# A minibinder interface with intracellular protease 1

The target was intracellular protease 1.

Target sequence: MAKVLMVVAPVDFRDEEAFGPREVLEAAGHRVLVASKGTRTAKGNMGGSLAVDVELADAKAGDYDAIIFIGGSGASCYFEDAEAHRLAREAAAAGKILGAICIAPITLAKAGMLEGKRATVWDNEGKQIGSIEKRGAKFSGEHVTVDGKLVTADGPAAAREFGKRIVELLA

Starting binder sequence: QRPPTPEEKAVGEEILARLLAALDSDDKDVRAAAILGYHVLRAEGLIESDEEFLEAAQRLFNKEDGDGDDIFNFRLFQ

Predicted structure:
Amino acid sequence: MAKVLMVVAPVDFRDEEAFGPREVLEAAGHRVLVASKGTRTAKGNMGGSLAVDVELADAKAGDYDAIIFIGGSGASCYFEDAEAHRLAREAAAAGKILGAICIAPITLAKAGMLEGKRATVWDNEGKQIGSIEKRGAKFSGEHVTVDGKLVTADGPAAAREFGKRIVELLA
Amino acid sequence: QRPPTPEEKAVGEEILARLLAALDSDDKDVRAAAILGYHVLRAEGLIESDEEFLEAAQRLFNKEDGDGDDIFNFRLFQ
């Protein structure tokens, strides 16, 4: 049984990208905890909600086997957030699985975690691809990309496969 | 979650105005806190989605990615 920390925006996280991977991880016997910032209940953009287990500033990568960043338009609140960057860097430094889906790979890119890595991202008109490539990512064009312990995915349709690839790395 | 009282909404709007002003800070940590504060106010129901704030935040993200071109459009998810 592994522990997975799922980081979501306080509001407008993408429901499928949170609930899909959680269902897959829990069905595989893993525990999923939710991190967010400044709220006890995070609100999804499709009507879902998540009780927050851990304030982001209090989260320590060493307590988990995987740290995954969930997308949705609200995930942009983490793009420049020092605590999100800290957690991502800690996870990588400790050899933990690090994941991001939809626009959340931009948070990892800005934290320096995609340099030289194969990755994917949600994209409109090449803009998000350009953002991660400026920070050293090798855009894969896949819906889900695994490079070592890094897993990225390009949006809600890939959410369950994103969870499945994390389960495979936890095995 | 109960609807906010008129007083709570007025406080939320006042805080929103301060968050918008904070986006002009020279300190990137202050700007990041303003963006996060907006999302917290939204999550608590104290404000509705605010187009002026989102456009200002989008301009900020685009400036940090280089020559000022728009790399992210918040409206594509709404």

All structures and binding effects described here were computed with a model, not measured.

## Helix 2 and the aromatic contacts

The first design changed Leu36 to Ile in helix 2 of the binder, where the leucine had rested against target Lys37 and Cys77. By the model, this design was far more likely to bind than the starting sequence, and it became the current lead. Ile36 kept both contacts and also reached target Tyr78. Elsewhere, binder Val40 met target Pro10, and binder Asp65 and Asp67 formed salt bridges with target Lys134. Isoleucine has the same volume as leucine but branches nearer the backbone, so the gain probably came from a better match in shape.

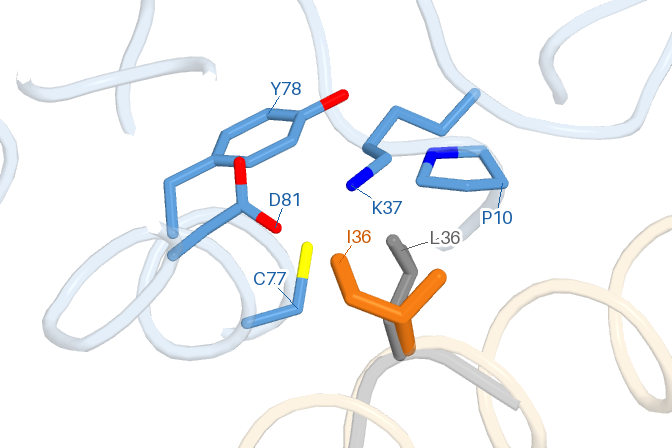
Leu36 to Ile beside target Lys37, Cys77 and Tyr78, with the old side chain in gray, the new one in orange and target residues in blue. In every panel, a dashed line is a polar contact in that particular model; only those that persist from model to model count as bonds in the text.

With Ile36 carried forward, the next design combined Arg42 to Glu with Phe72 to Ile. Arg42, in helix 2, had lain against target Val11 and formed a salt bridge with target Asp12, while the loop residue Phe72 had covered target Ser73, Ser76 and Ile103. The model judged the design far less likely to bind than the current lead and could not place it reliably. A glutamate facing an aspartate would be expected to repel it, although the loss of the aromatic ring may also have contributed.

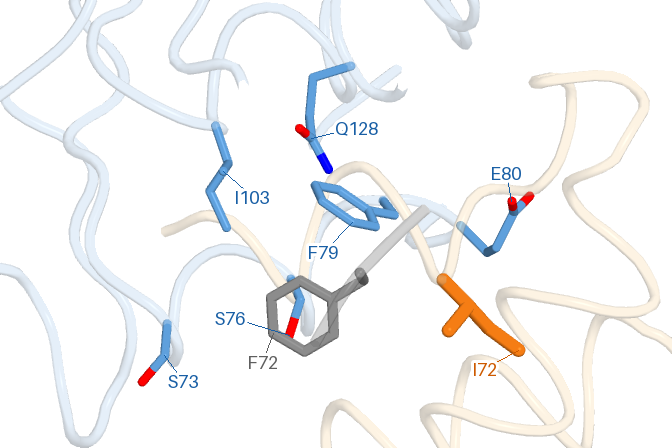
Phe72 to Ile, overlaid on the earlier design's pose, near target Ser73, Ser76 and Ile103.

Another design paired Phe61 to Trp with Gly66 to Trp. Phe61, in helix 3, had sat against target Ser76 and Phe79, and Gly66, in the following loop, had only grazed target Lys134. Predicted binding became far less likely, and no dependable arrangement of the complex emerged. The larger ring may have crowded the surface at position 61, or the loop may have needed glycine's flexibility.

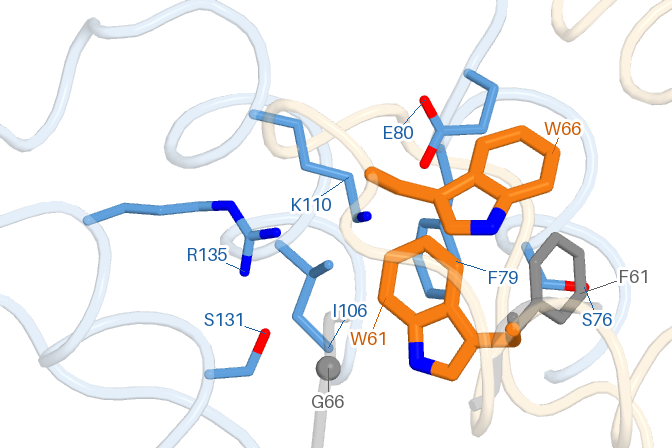
Phe61 to Trp and Gly66 to Trp, placed on the earlier design's pose, with target Ser76, Phe79, Lys110 and Arg135.

Arg42 to Lys was then combined with Phe72 to Tyr, altering the partner of target Val11 and Asp12 and the ring over target Ser73, Ser76 and Ile103. This design was modelled as far less likely to bind, and its position on the target was uncertain. Lysine keeps the charge but lacks arginine's flat, branched tip, while tyrosine adds a hydroxyl that needs room and a polar partner. Either difference could have been responsible.

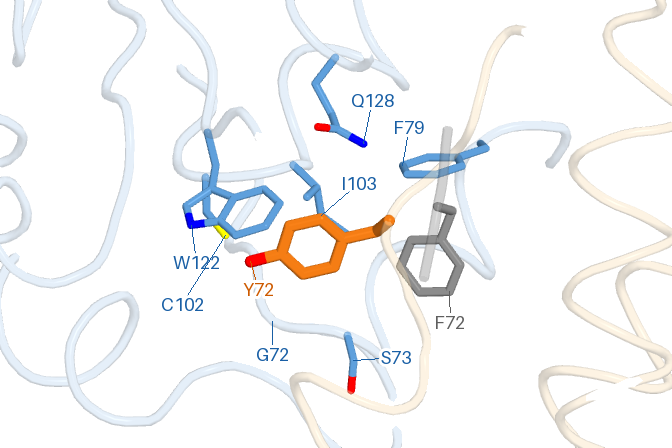
Phe72 to Tyr among target Ser73, Phe79, Ile103 and Trp122.

## The target surface from Lys37 to Lys43

The next mutation was Val40 to Met, at a helix 2 position that touched target Pro10 and Gly38. By the model, the design was much less likely to bind than the current lead. No trustworthy pose was obtained. A side chain facing glycine lies close to the target's backbone, which suggests that there was room for compact valine but not for the longer methionine.

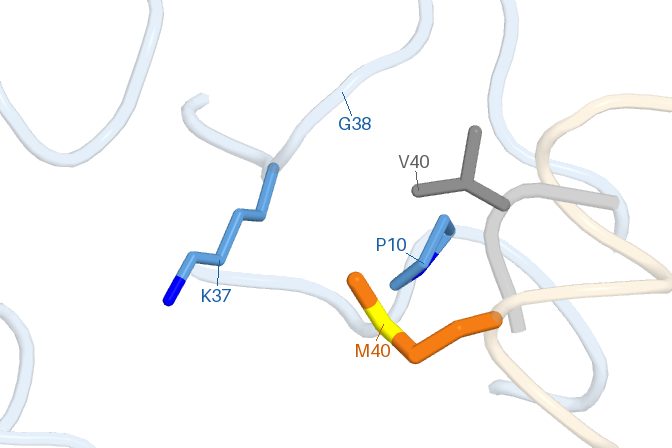
Val40 to Met beside target Pro10, Lys37 and Gly38.

Ile36 to Asn replaced the binder side chain that lay across target Lys37, Cys77 and Tyr78. The predicted likelihood of binding fell sharply, and the model settled on no clear complex. Asparagine's amide probably gave up hydrogen bonds to water without finding replacements. Together with the leucine comparison, this suggested that the site needed both nonpolar character and a particular shape.

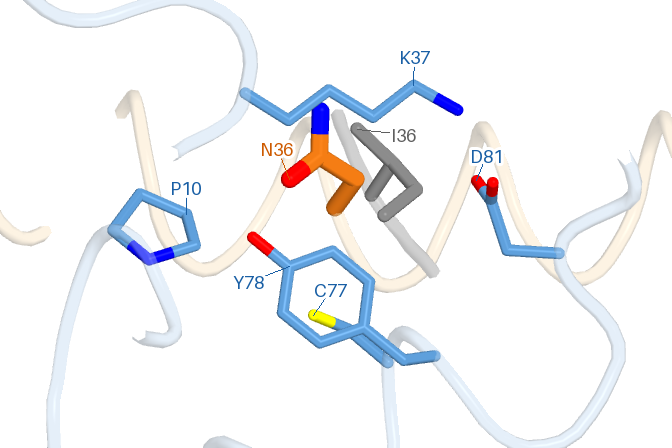
Ile36 to Asn with target Lys37, Cys77 and Tyr78.

The following design carried Gly45 to Asp, in the loop after helix 2, and Ala57 to Met, in helix 3. Neither original residue had made steady contact with the target. The model found the design more likely to bind, so it became the current lead and both mutations were retained alongside Ile36. Asp45 formed a salt bridge with target Lys43, and Met57 just brushed target Ser76. Meanwhile, binder Val40 lost contact with target Pro10, and binder Phe77 with target Cys102. The added charge pair is a plausible explanation, but neither mutation was tested alone.

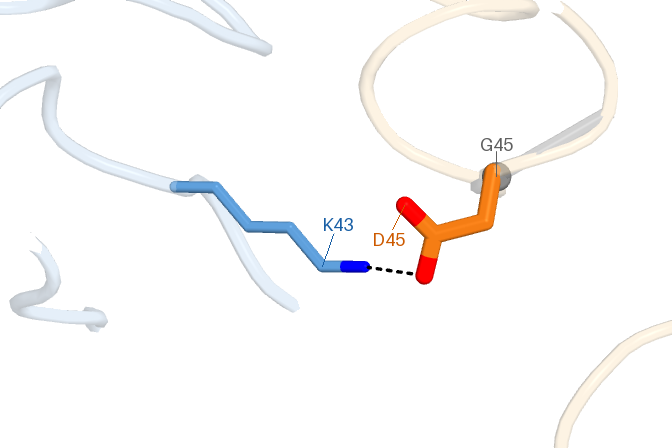
Gly45 to Asp with target Lys43.

On this background, binder Ala43 was changed to Glu. The alanine, in helix 2, had nestled against target Pro10 and Thr39 and made a backbone hydrogen bond with target Lys43. Binding was predicted to be far less likely, with no reliable placement of the binder. Although a target lysine was nearby, a space suited to a methyl group probably could not hold a long, charged side chain.

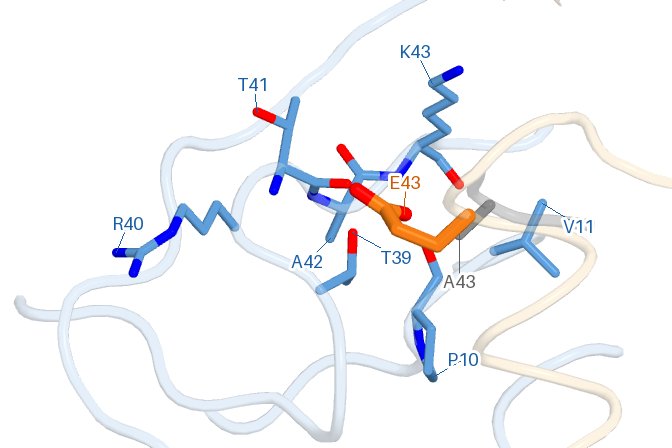
Ala43 to Glu, overlaid on the earlier design's pose, near target Pro10, Thr39 and Lys43.

Ile36 to Asn was next made in the lead containing Asp45 and Met57, where the isoleucine still contacted target Lys37, Cys77 and Tyr78. Once more the model rated the design far less likely to bind and gave no convincing pose. The two retained mutations apparently could not compensate for the loss of nonpolar packing.

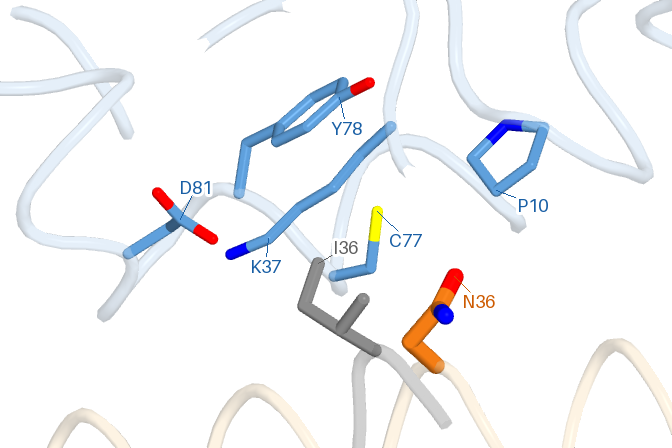
Ile36 to Asn near target Pro10, Lys37, Cys77 and Tyr78.

## The target loop from Pro10 to Asp12

One design joined His39 to Phe with Asp70 to Trp. His39, in helix 2, had fitted among target Pro10, Val11, Gly74 and Cys77, whereas the loop residue Asp70 had only skimmed target Lys127 and Gln128. The design was less likely to bind, by the model, and was not kept.

Phe39 preserved the histidine's contacts, and Trp70 spread over target Ser73, Ser76, Phe79, Ile103 and Trp122. Binder Gly66 took over from binder Ile71 in making a backbone hydrogen bond with target Gln128, and binder Asp67 gained contacts with target Ile106 and Ser131. Binder Phe61, however, left target Ser76. These contacts do not readily explain the decline, though rearranging the loop or losing histidine's polarity may have carried a cost.

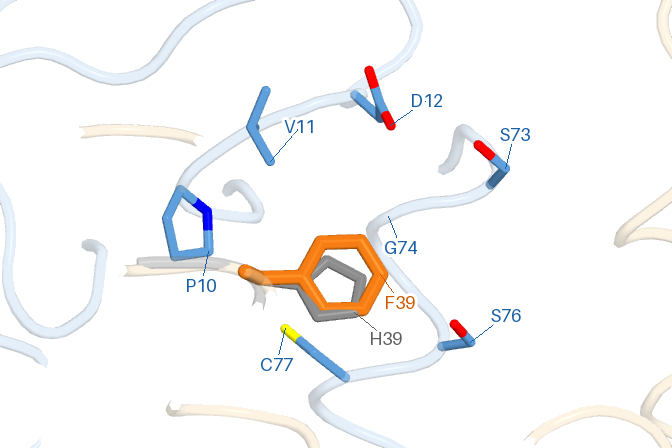
His39 to Phe among target Pro10, Val11, Gly74 and Cys77.

Arg42 to Pro replaced the binder residue that contacted target Val11 and paired with target Asp12. The model considered binding far less likely and left the pose unresolved. Proline cannot form a salt bridge and lacks the backbone amide hydrogen used within a helix, so it may have damaged both the contact and the end of helix 2.

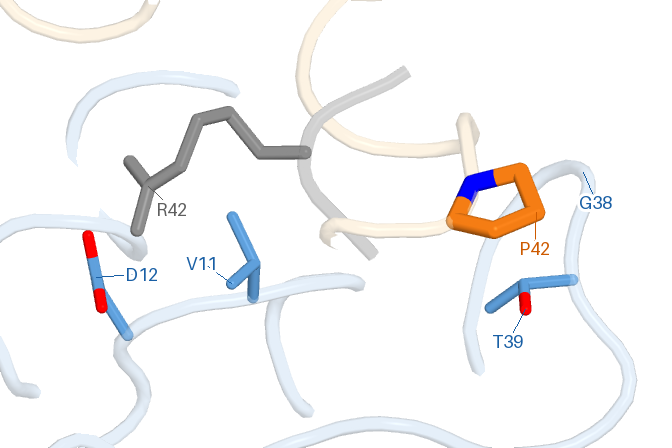
Arg42 to Pro, placed on the earlier design's pose, beside target Val11 and Asp12.

Arg42 to Lys was then made alone, at the same contact with target Val11 and Asp12. This design too was far less likely to bind, according to the model. Lys42 made no steady contact, and the binder shifted. Its His39 formed a hydrogen bond with target Asp12, while its Ile36 left target Lys37 and Tyr78 and met target Pro10. Binder Ala32 lost target Glu80, and binder Asp29 approached the like-charged target Asp81. Positive charge alone was evidently insufficient. Arginine's guanidinium group, which can engage both oxygens of a carboxylate, probably helped hold the helix in position.

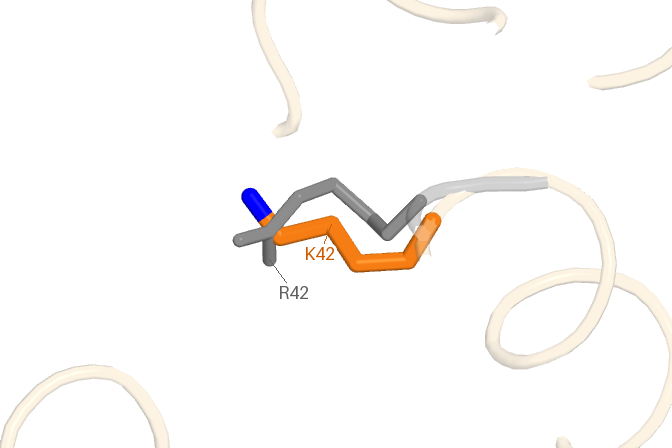
Arg42 to Lys, with the earlier binder overlaid on the new pose.

## Helix 3 and the following loop

Asp67 to Ala removed the charge from a binder loop residue that, in the current lead, made only slight contact with target Lys134. The modelled likelihood of binding dropped steeply. Ala67 had no steady partner, and binder Asp45 lost its salt bridge with target Lys43. Binder Phe72 and Leu76 also lost target Ser76 and Asn124, respectively, although binder Asp70 gained a salt bridge with target Lys127 and binder Phe74 reached target Ser73. The aspartate's own contact does not account for so large an effect; it may have helped set the loop's shape.

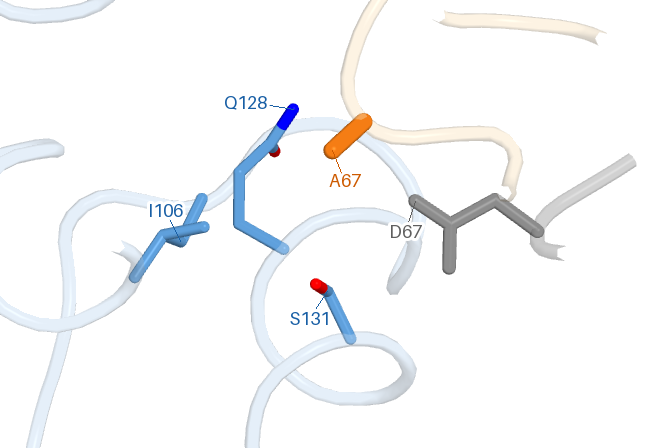
Asp67 to Ala, with the earlier binder overlaid on the new pose, near target Ile106, Gln128 and Ser131.

Phe61 to Leu was tested together with Asp70 to Val. The phenylalanine had leaned on target Ser76 and Phe79, and the aspartate had lightly touched target Lys127 and Gln128. The pair left the binder far less likely to bind, by the model, and without a well-defined pose. Leucine may have matched target Phe79 less well than a ring did, or valine may have disturbed the loop, but the two effects could not be separated.

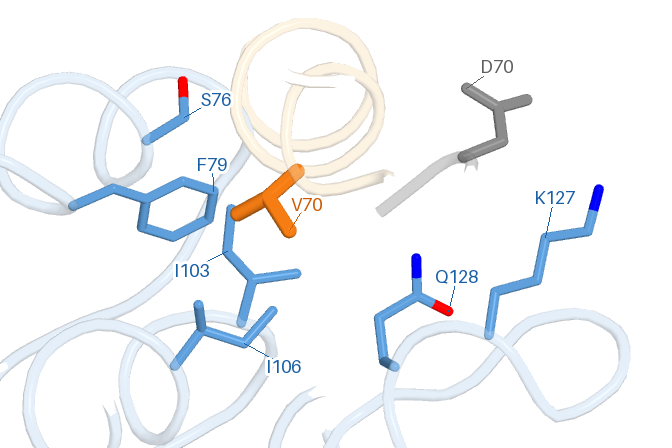
Asp70 to Val, placed on the earlier design's pose, with target Ile103, Lys127 and Gln128.

## The C-terminal turns of helix 2

Glu44 to His changed a binder residue that had formed a hydrogen bond with target Thr39. The model found the design about as likely to bind as the current lead, which was retained. His44 rested against target Thr39 and made a hydrogen bond to the backbone of target Gly38, while binder Leu76 lost contact with target Asn124. One polar interaction seems to have substituted for another.

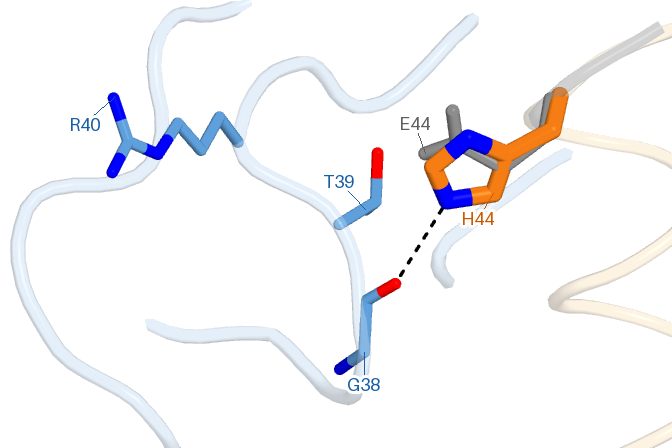
Glu44 to His beside target Gly38, Thr39 and Arg40.

His39 to Val was combined with Arg42 to Met. The histidine had contacted target Pro10, Val11, Gly74 and Cys77, and the arginine target Val11 and Asp12. By the model, binding was far less likely, and no pose could be assigned with confidence. Valine was perhaps too short to span the histidine's site, and methionine could not supply the salt bridge. The result was consistent with the other replacements of Arg42, without showing how much position 39 contributed.

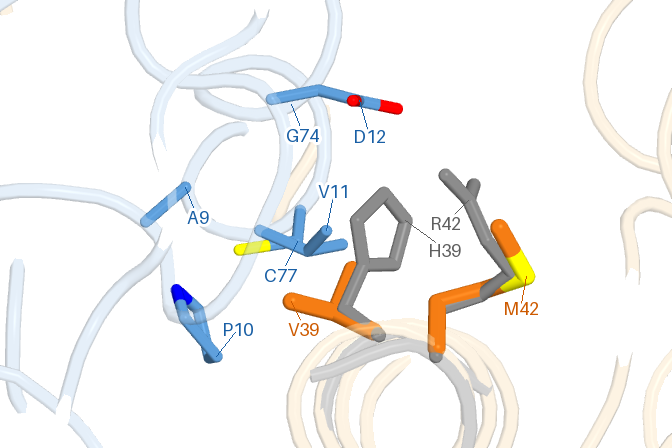
His39 to Val and Arg42 to Met, overlaid on the earlier design's pose, with target Pro10, Val11, Asp12 and Cys77.

## The whole interface

The best design of the series carried Leu36 to Ile, Gly45 to Asp and Ala57 to Met. By the model, it was far more likely to bind than the starting sequence, and its interface was predicted with confidence.

Final binder sequence: QRPPTPEEKAVGEEILARLLAALDSDDKDVRAAAIIGYHVLRAEDLIESDEEFLEAMQRLFNKEDGDGDDIFNFRLFQ

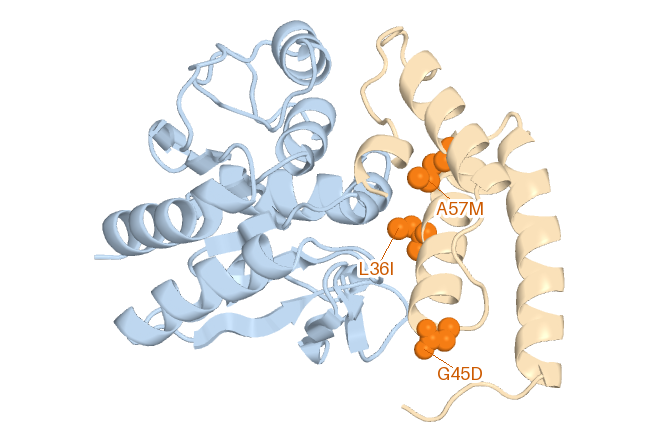
The final complex, with the target in pale blue, the binder in pale orange and the side chains that differ from the start as orange spheres.

The predictions favored a binder anchored by a closely fitted helix 2. They preferred nonpolar, beta-branched isoleucine at position 36, against target Lys37, Cys77 and Tyr78, and arginine at position 42, paired with target Asp12. Small side chains suited positions 40 and 43, and position 44 accepted either glutamate or histidine. An aspartate at position 45, facing target Lys43, was favored in combination with Met57.

The preferred design also kept His39 over target Pro10 and Val11, Phe61 against target Phe79, and Phe72 against target Ser73 and Ser76, although these were varied only in double mutants. Binder Phe77 covered target Ile103 and Trp122 but was never mutated. The predictions argued against a polar residue such as asparagine at position 36, longer side chains at 40 or 43, alanine in place of Asp67, and every tested replacement of Arg42, even lysine.